The target is an archaeal protein, DNA polymerase subunit beta from the TACK group, and the chain used here may be only one domain of it. The binder is a nanobody of 113 residues. Both chains are numbered sequentially from their first residue.

Target sequence: MQRNIPEKIIKTIERLISELSKKYKIKEVYLFGSYAKGVWIKTSDIDLVVVSDDFEGIDFMTRLDIINRIIWEKRIRPFIEVIPLTPKELEEKKKYSAVIMDAKKYWIRIL

Starting nanobody: QVQLVESGGGLVQPGRSLRLSCAASGYTLRIFLVAWYRQAPGKQRELVASIDMLDRTKYADSVKGRFTISRDNGKNTVYLQMNSLKPEDTAVYYCNVVDSDYWGQGTQVTVSS

The two are predicted to dock like this:
């Protein structure tokens, strides 16, 4: 059972959120997946839900393209899988998305 | 498992100050949204202050300007500086990782003449 998130992973998350905060007013961030469950291995991805009103009017795939470009350009490693949502979209996904419905049972609020 | 231990409570006169500490073991607090709550007898637990990974803070209206939440990641500790204490601040104070079951046992703050 792996209870502590490694320092490298914490710094990677901090760096991405800091870079995203330069472009978006970030309202909430949740960590989910293996790092939040404490079942991670060295090759595990980092999984975040990032919530901002500034995603309004930007389609989901465009949000992903922008965020992944930042990750690539800033050499943020290991890779972070981001689910970028508006607050309204998060509330809807809590009701209807299998991924979010499962994740919310254990996720960790970072912001 | 995360263990949270609150300390720094006590009996003080109105107008005085206390500094509460929330020390964690077993898990780092650095990444989490951490909050102080308080509960007076017969009342529901209420949010007092919170601090997130980016050091953004939030305060209940009743404590704004008097209380300051802060973090020392090197000591894995979150603090609540309580100035200009009033009798209505009397409560058991708890720290918590927001949206988790990680709670401390609490520390009593009593403000009385």

The binding site combines two kinds of surface. One is a helix that offers the greasy side chains I10, I13 and I17 alongside the acids E7 and E14. The other is the edge formed by I108, R109, I110 and L111 near the end of the chain, with I108, I110 and L111 greasy and R109 positively charged. N4, in a loop near the start of the chain, and I26, in another loop, border the site.

The starting nanobody meets this surface mostly with its first two binding loops, CDR1 and CDR2. In CDR1, R30 forms salt bridges with the target's E7 and E14, I31 rests against I110, F32 against I108, and L33 pairs backbone to backbone with R109. In CDR2, M53 pairs in the same way with I110, L54 reaches I17 and L111, D52 sits against L111, and the side chain of R56 hydrogen-bonds to the backbone of I26. Every verdict on binding below is a prediction that rests on a modelled interface; the structures are computed as well, and nothing here was measured.

The first design made the swap F32L in CDR1, replacing an aromatic ring with a smaller, branched greasy chain. Predicted affinity was essentially unchanged, so the starting nanobody remained the baseline. F32 had lain against the target's I108, and L32 did the same, while neighbors Y27, L33 and R56 each picked up a contact. The likely reason for the tie is that one greasy side chain stood in for another against a greasy partner.

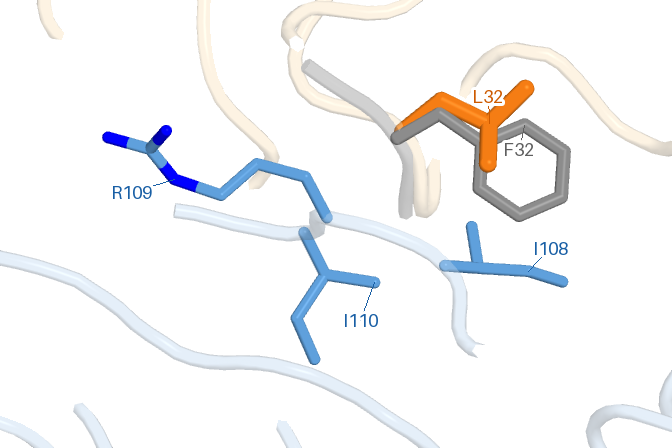
F32L in close-up, with the old side chain in gray, the new one in orange and the target's I108, R109 and I110 in blue. Only one of the repeated predictions is pictured each time, with dashes for its possible hydrogen bonds; the discussion ignores those that don't recur across predictions.

The same position was changed again in the next design, this time with F32Y, which keeps the ring and adds a hydroxyl group. Predicted affinity increased, and F32Y became the new baseline. The residue's own listed contact stayed the same, the target's I108, and R56 in CDR2 gained contact with L111. The contacts don't show what the hydroxyl does, but a polar tip on a side chain that still covers I108 may suit this spot better than a wholly greasy one.

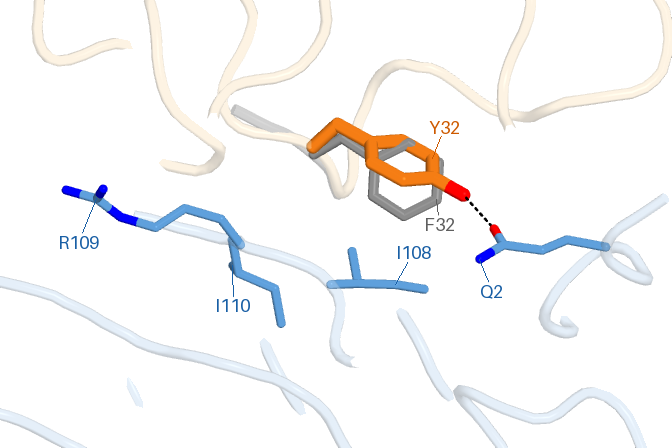
F32Y in close-up, with the target's Q2, I108, R109 and I110.

I31T followed, one position earlier in CDR1, trading a greasy side chain for a smaller one with a hydroxyl. Predicted affinity decreased, and the baseline stayed put. I31 had been nestled against the target's I10 and I110, one from the helix and one from the strand. T31 touched only I5, and a salt bridge between the binder's D99 and the target's R109 disappeared as well. The smaller, more polar side chain probably fills this greasy pocket less well.

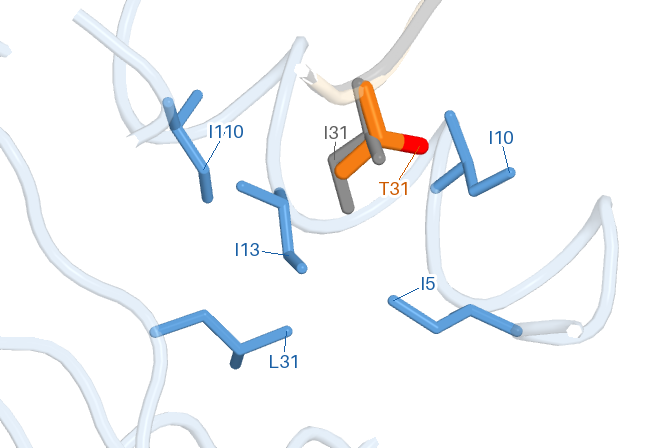
I31T in close-up, with the target's I5, I10, I13, L31 and I110.

Y32R put a long, positively charged side chain where the baseline had its tyrosine. Predicted affinity held level, so Y32 was kept. R32 still lay along the target's I108, though T28 nearby lost its contact with I10. Arginine has a long chain ending in a polar group, so it may cover I108 much as tyrosine does.

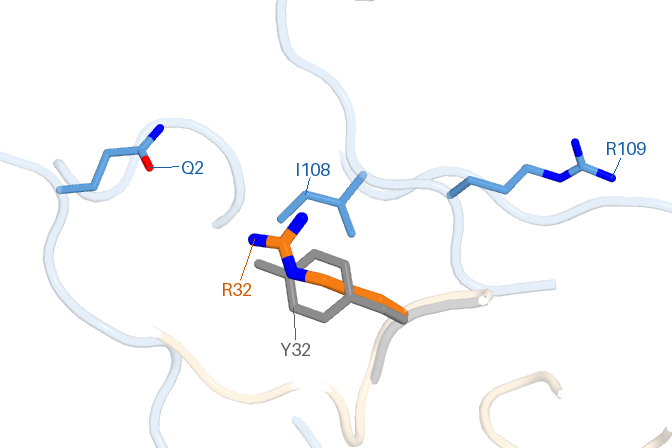
Y32R in close-up, with the target's Q2, I108 and R109.

With D52L, the change moved to CDR2, and an acidic residue became a greasy one. Predicted affinity decreased sharply, and the baseline was unchanged. D52 sits against the target's L111, so a leucine might look like a natural partner there. Instead, the model couldn't settle on a reliable placement for L52. The single contact with L111 doesn't explain why the acid matters so much.

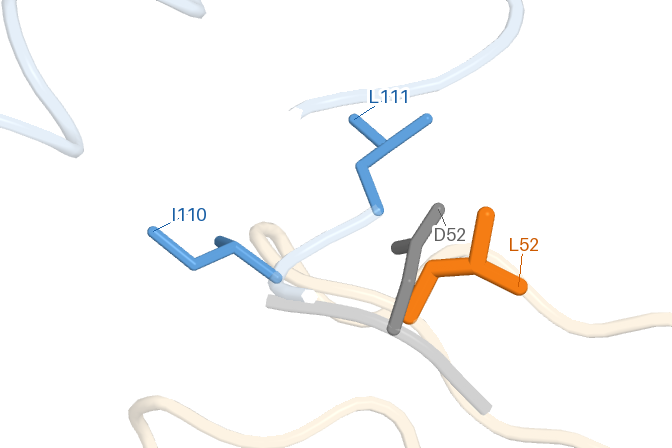
D52L in close-up, with the target's I110 and L111.

In Y27F, at the start of CDR1, the only chemical difference was the loss of a hydroxyl group. Predicted affinity decreased, and Y27 stayed in the baseline. Y27 had made only marginal contact with the target's N4. F27 shifted to M1, where Y32 and the binder's Y102 also gained contacts, while T28 lost its hold on I10. More contacts at the very start of the target chain did not bring a better prediction. One possible reason is that losing the hydroxyl makes the residue less suited to a polar neighbor such as N4.

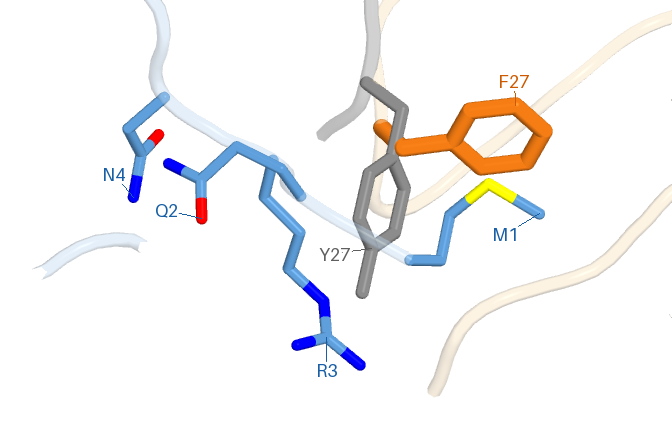
Y27F in close-up, with the target's M1, Q2, R3 and N4.

Two swaps came together in the next design: D52N in CDR2, which removes the negative charge but keeps nearly the same size, and V98L in CDR3, which lengthens a greasy side chain. Predicted affinity decreased by a wide margin, and neither swap was carried forward. In the baseline, D52 touched the target's L111 and V98 touched R109. In this design, neither new side chain had a dependable position. Losing the charge at 52 may be part of the cause, but with both changes made at once, the blame can't be assigned.

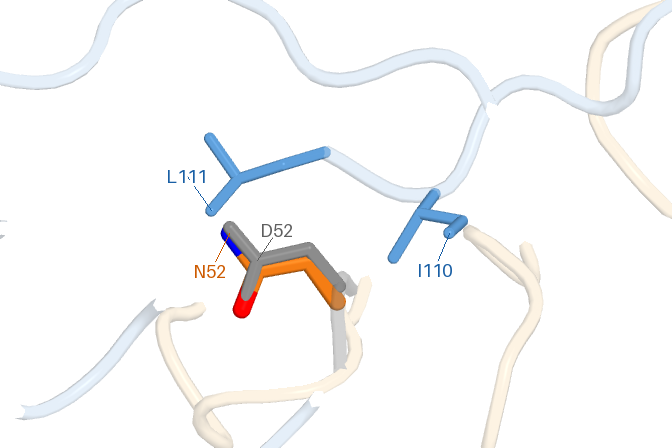
D52N in close-up, with the target's I110 and L111.

D52H tested the position alone, with a bulkier ring in place of the acid. Predicted affinity again fell steeply, and D52 remained. This time the new side chain kept its contact with the target's L111, but L33 and R56 both lost theirs with that residue. Since H52 still touched L111, that contact can't be what makes aspartate valuable. The negative charge is a reasonable suspect, although no listed contact shows it meeting a partner on the target.

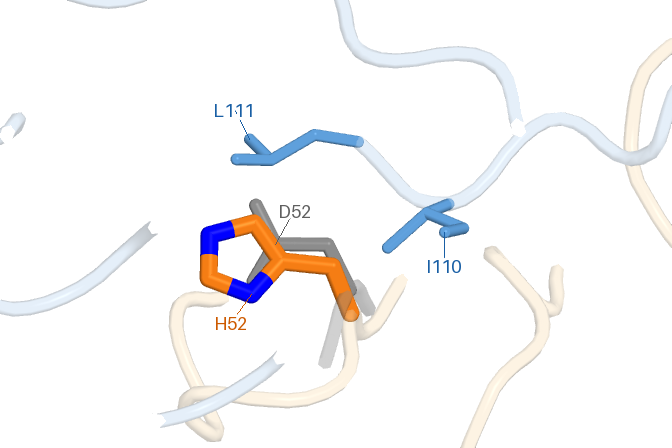
D52H in close-up, with the target's I110 and L111.

I31R returned to the greasy spot in CDR1, this time with a long, positively charged chain. Predicted affinity decreased severely, and I31 was retained. The isoleucine had sat between the target's I10 and I110, whereas the arginine found no reliable pose. Burying a charge among greasy side chains is generally costly, and that probably applies here, even with the acids E7 and E14 elsewhere on the same helix.

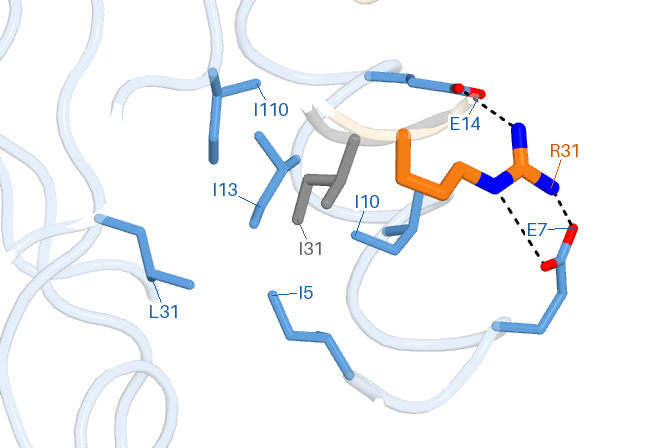
I31R in close-up, with the target's I5, E7, I10, I13, E14, L31 and I110.

D99W changed CDR3, replacing a small acid with the largest aromatic side chain. Predicted affinity decreased greatly, and the baseline didn't move. D99 had formed a salt bridge with the target's R109. W99 lost it, but spread over Y30, W107 and R109, and L54 gained contact with L111. By contact alone this looks like a gain, so the loss of a charge that had been paired with R109 is a plausible reason for the poor result, though the added bulk could also matter.

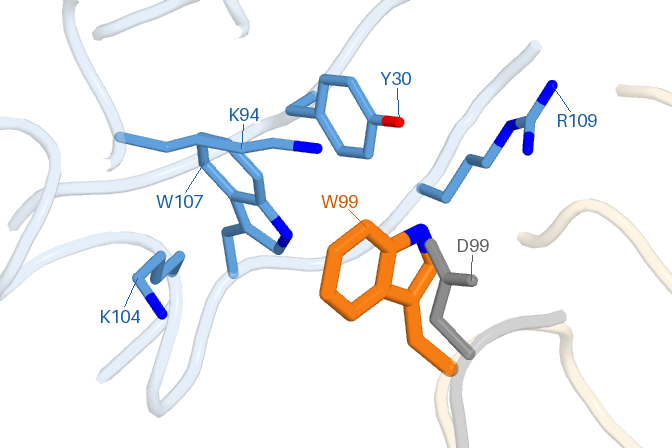
D99W in close-up, with the target's Y30, K94, K104, W107 and R109.

Another paired design combined Y27K and R30N, both in CDR1. One swap adds a positive charge and the other removes one. Predicted affinity came out about even, and the baseline kept Y27 and R30. K27 made only light contact with the target's Q2 and N4. N30 still touched I10 but gave up the salt bridges R30 had made with E7 and E14, and T28 lost its contact with I10. The new lysine may have offset the lost arginine, since the net charge is the same, but the pair can't show what either swap does alone.

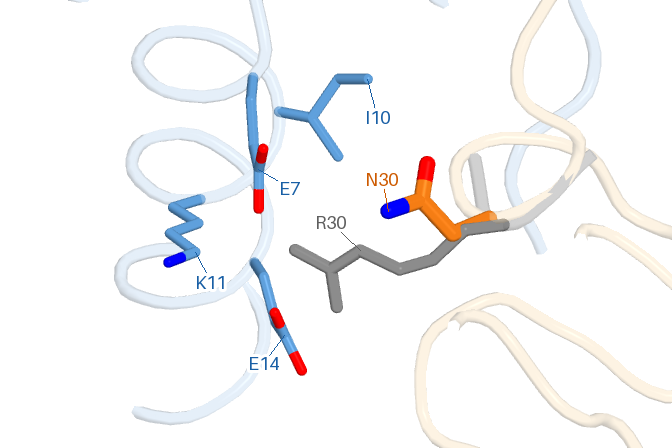
R30N in close-up, with the target's E7, I10, K11 and E14.

L54M, in CDR2, exchanged a branched greasy side chain for a longer, more flexible one. Predicted affinity increased, and L54M joined F32Y in the baseline. L54 had touched only the target's I17 at this stage, while M54 reached E14, I17, S18 and L111. Around it, I31 gained contact with I5 and the backbone pairing between M53 and I110 appeared in the model, although T28 lost I10. The extra length probably lets methionine cover more of the surface between helix and strand.

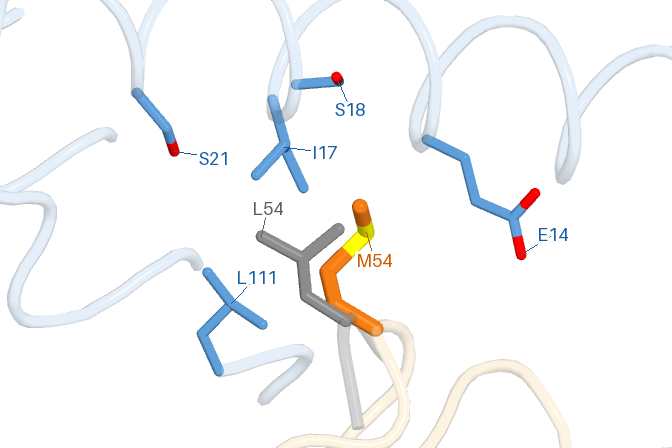
L54M in close-up, with the target's E14, I17, S18, S21 and L111.

G26S and Y27F were made together at the start of CDR1, one adding a small polar side chain and the other removing the tyrosine's hydroxyl. Predicted affinity decreased, and both original residues stayed. G26 had brushed the target's R3 and N4, and S26 kept only a light touch on N4. Y27 had rested on R3, and F27 merely grazed R3 and N4. The weaker contact at 27 may contribute, but the pairing leaves the role of G26S open.

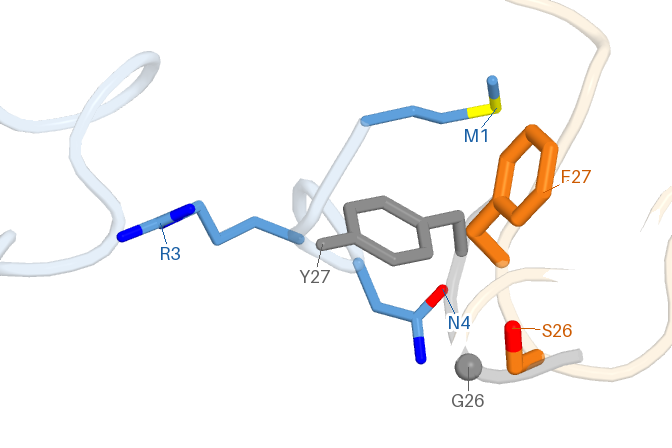
G26S and Y27F in close-up, with the target's M1, R3 and N4.

V34T altered a residue at the end of CDR1, swapping a greasy side chain for a polar one of similar size. Predicted affinity stayed about where it was, so V34 remained. Neither side chain had a steady contact with the target. R30 did lose its contact with I10, apparently at little cost. A residue that doesn't touch the target has little direct say in binding, which fits the result.

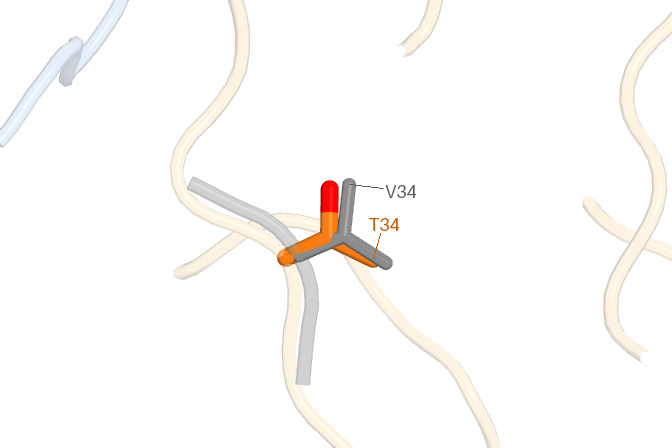
V34T in close-up, with no target residue near enough to be drawn.

L33S replaced a large greasy side chain in CDR1 with a small polar one. Predicted affinity decreased drastically, and L33 was kept. L33 pairs backbone to backbone with the target's R109 and lies against R109 and L111. S33 kept the backbone pairing, and its side chain even gained hydrogen bonds to the backbone of R109 and I110, but contact with L111 was gone. The binder's K58 also ended up near R109, which carries the same charge. The added hydrogen bonds evidently didn't make up for the change, and the loss of greasy bulk is the likeliest reason.

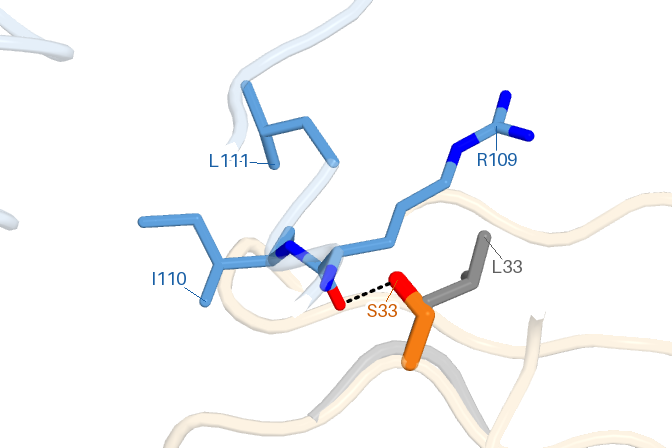
L33S in close-up, with the target's R109, I110 and L111.

T28V, also in CDR1, replaced a hydroxyl-bearing side chain with a greasy one of nearly the same shape. Predicted affinity was roughly flat, and the baseline retained T28. T28 had hydrogen-bonded to the target's N4 through both its backbone and its side chain. V28 simply rested against N4. Those hydrogen bonds may therefore contribute little overall, perhaps because the similar shape preserves much of the fit.

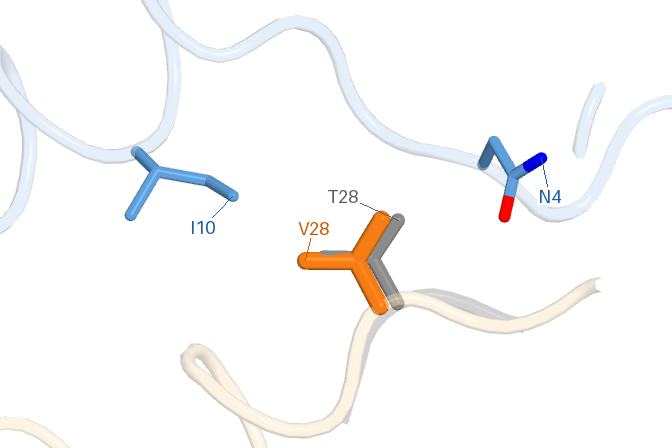
T28V in close-up, with the target's N4 and I10.

M53L and D55G were made together in CDR2. The first changes one greasy side chain for a more compact one, and the second removes an acidic side chain altogether. Predicted affinity increased, and both swaps entered the baseline. M53 had touched the target's I10, I13, E14 and I110, while L53 touched only E14 and I110 but kept its backbone pairing with I110. Residue 55 had no steady contact before or after, and T28 regained I10. Fewer contacts at 53 don't explain the gain, and the two swaps can't be separated.

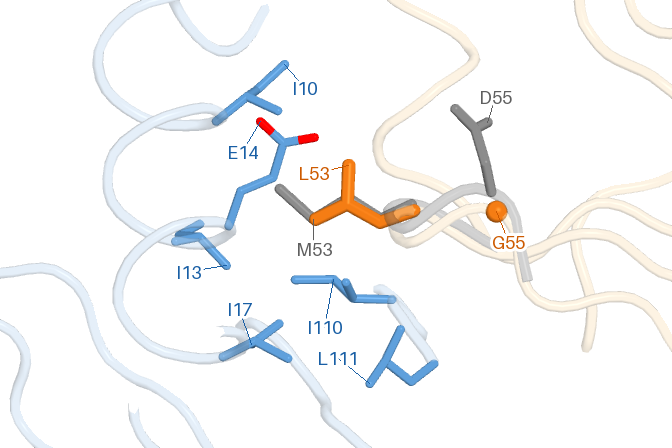
M53L and D55G in close-up, with the target's I10, I13, E14, I17, I110 and L111.

The best design overall is this last one, which carries F32Y, L54M, M53L and D55G. Its predicted affinity is far higher than that of the starting nanobody, and its interface is modelled with confidence.

Final nanobody: QVQLVESGGGLVQPGRSLRLSCAASGYTLRIYLVAWYRQAPGKQRELVASIDLMGRTKYADSVKGRFTISRDNGKNTVYLQMNSLKPEDTAVYYCNVVDSDYWGQGTQVTVSS

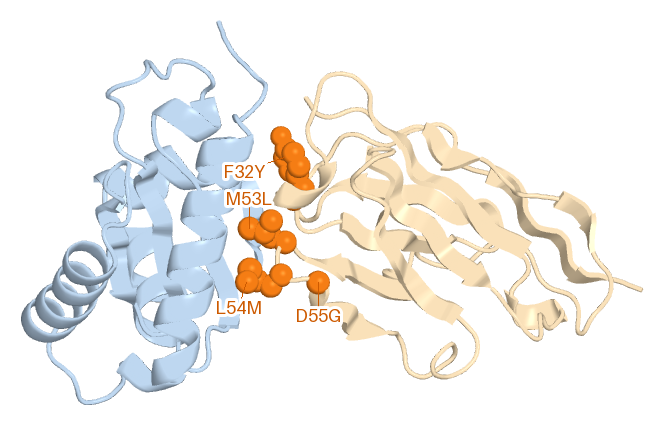
The whole complex of the final design, with the target in pale blue, the binder in pale orange and the side chains that differ from the start as orange spheres.

What this target wants, as far as the predictions go, is a greasy core with well-chosen polar residues around it. The core comes from both loops. Position 31 should be greasy, because it sits among I5, I10 and I110; threonine lowered predicted affinity and arginine lowered it much more. Position 33 favors leucine beside R109, and serine did badly there even with new hydrogen bonds. At 54, methionine is favored over leucine and touches E14, I17 and L111. Leucine at 53 works well alongside glycine at 55, though which of them helps is unknown.

Position 52 favors aspartate most firmly. Leucine and histidine each cost a great deal, as did asparagine when paired with V98L, and the contacts don't say why. At 99, aspartate is the safer choice: tryptophan did badly, although the salt bridge to R109 isn't among the final design's listed contacts.

Around I108, position 32 favors tyrosine, with arginine predicted to do about as well and phenylalanine or leucine somewhat less well. Position 27 is better left as tyrosine than changed to phenylalanine, which fell short both alone and beside G26S. R30 pairs with E7 and E14 in the final model, but its value is unsettled, since asparagine there broke even when Y27K came with it. Positions 28 and 34 tolerated the single swaps tried.

The predictions therefore favor protecting the greasy contacts at 31 and 33, leaving D52 alone, and refining the side chains at 32 and 54. They advise against placing charge at 31 or shrinking 33, and against judging a swap by its number of contacts alone.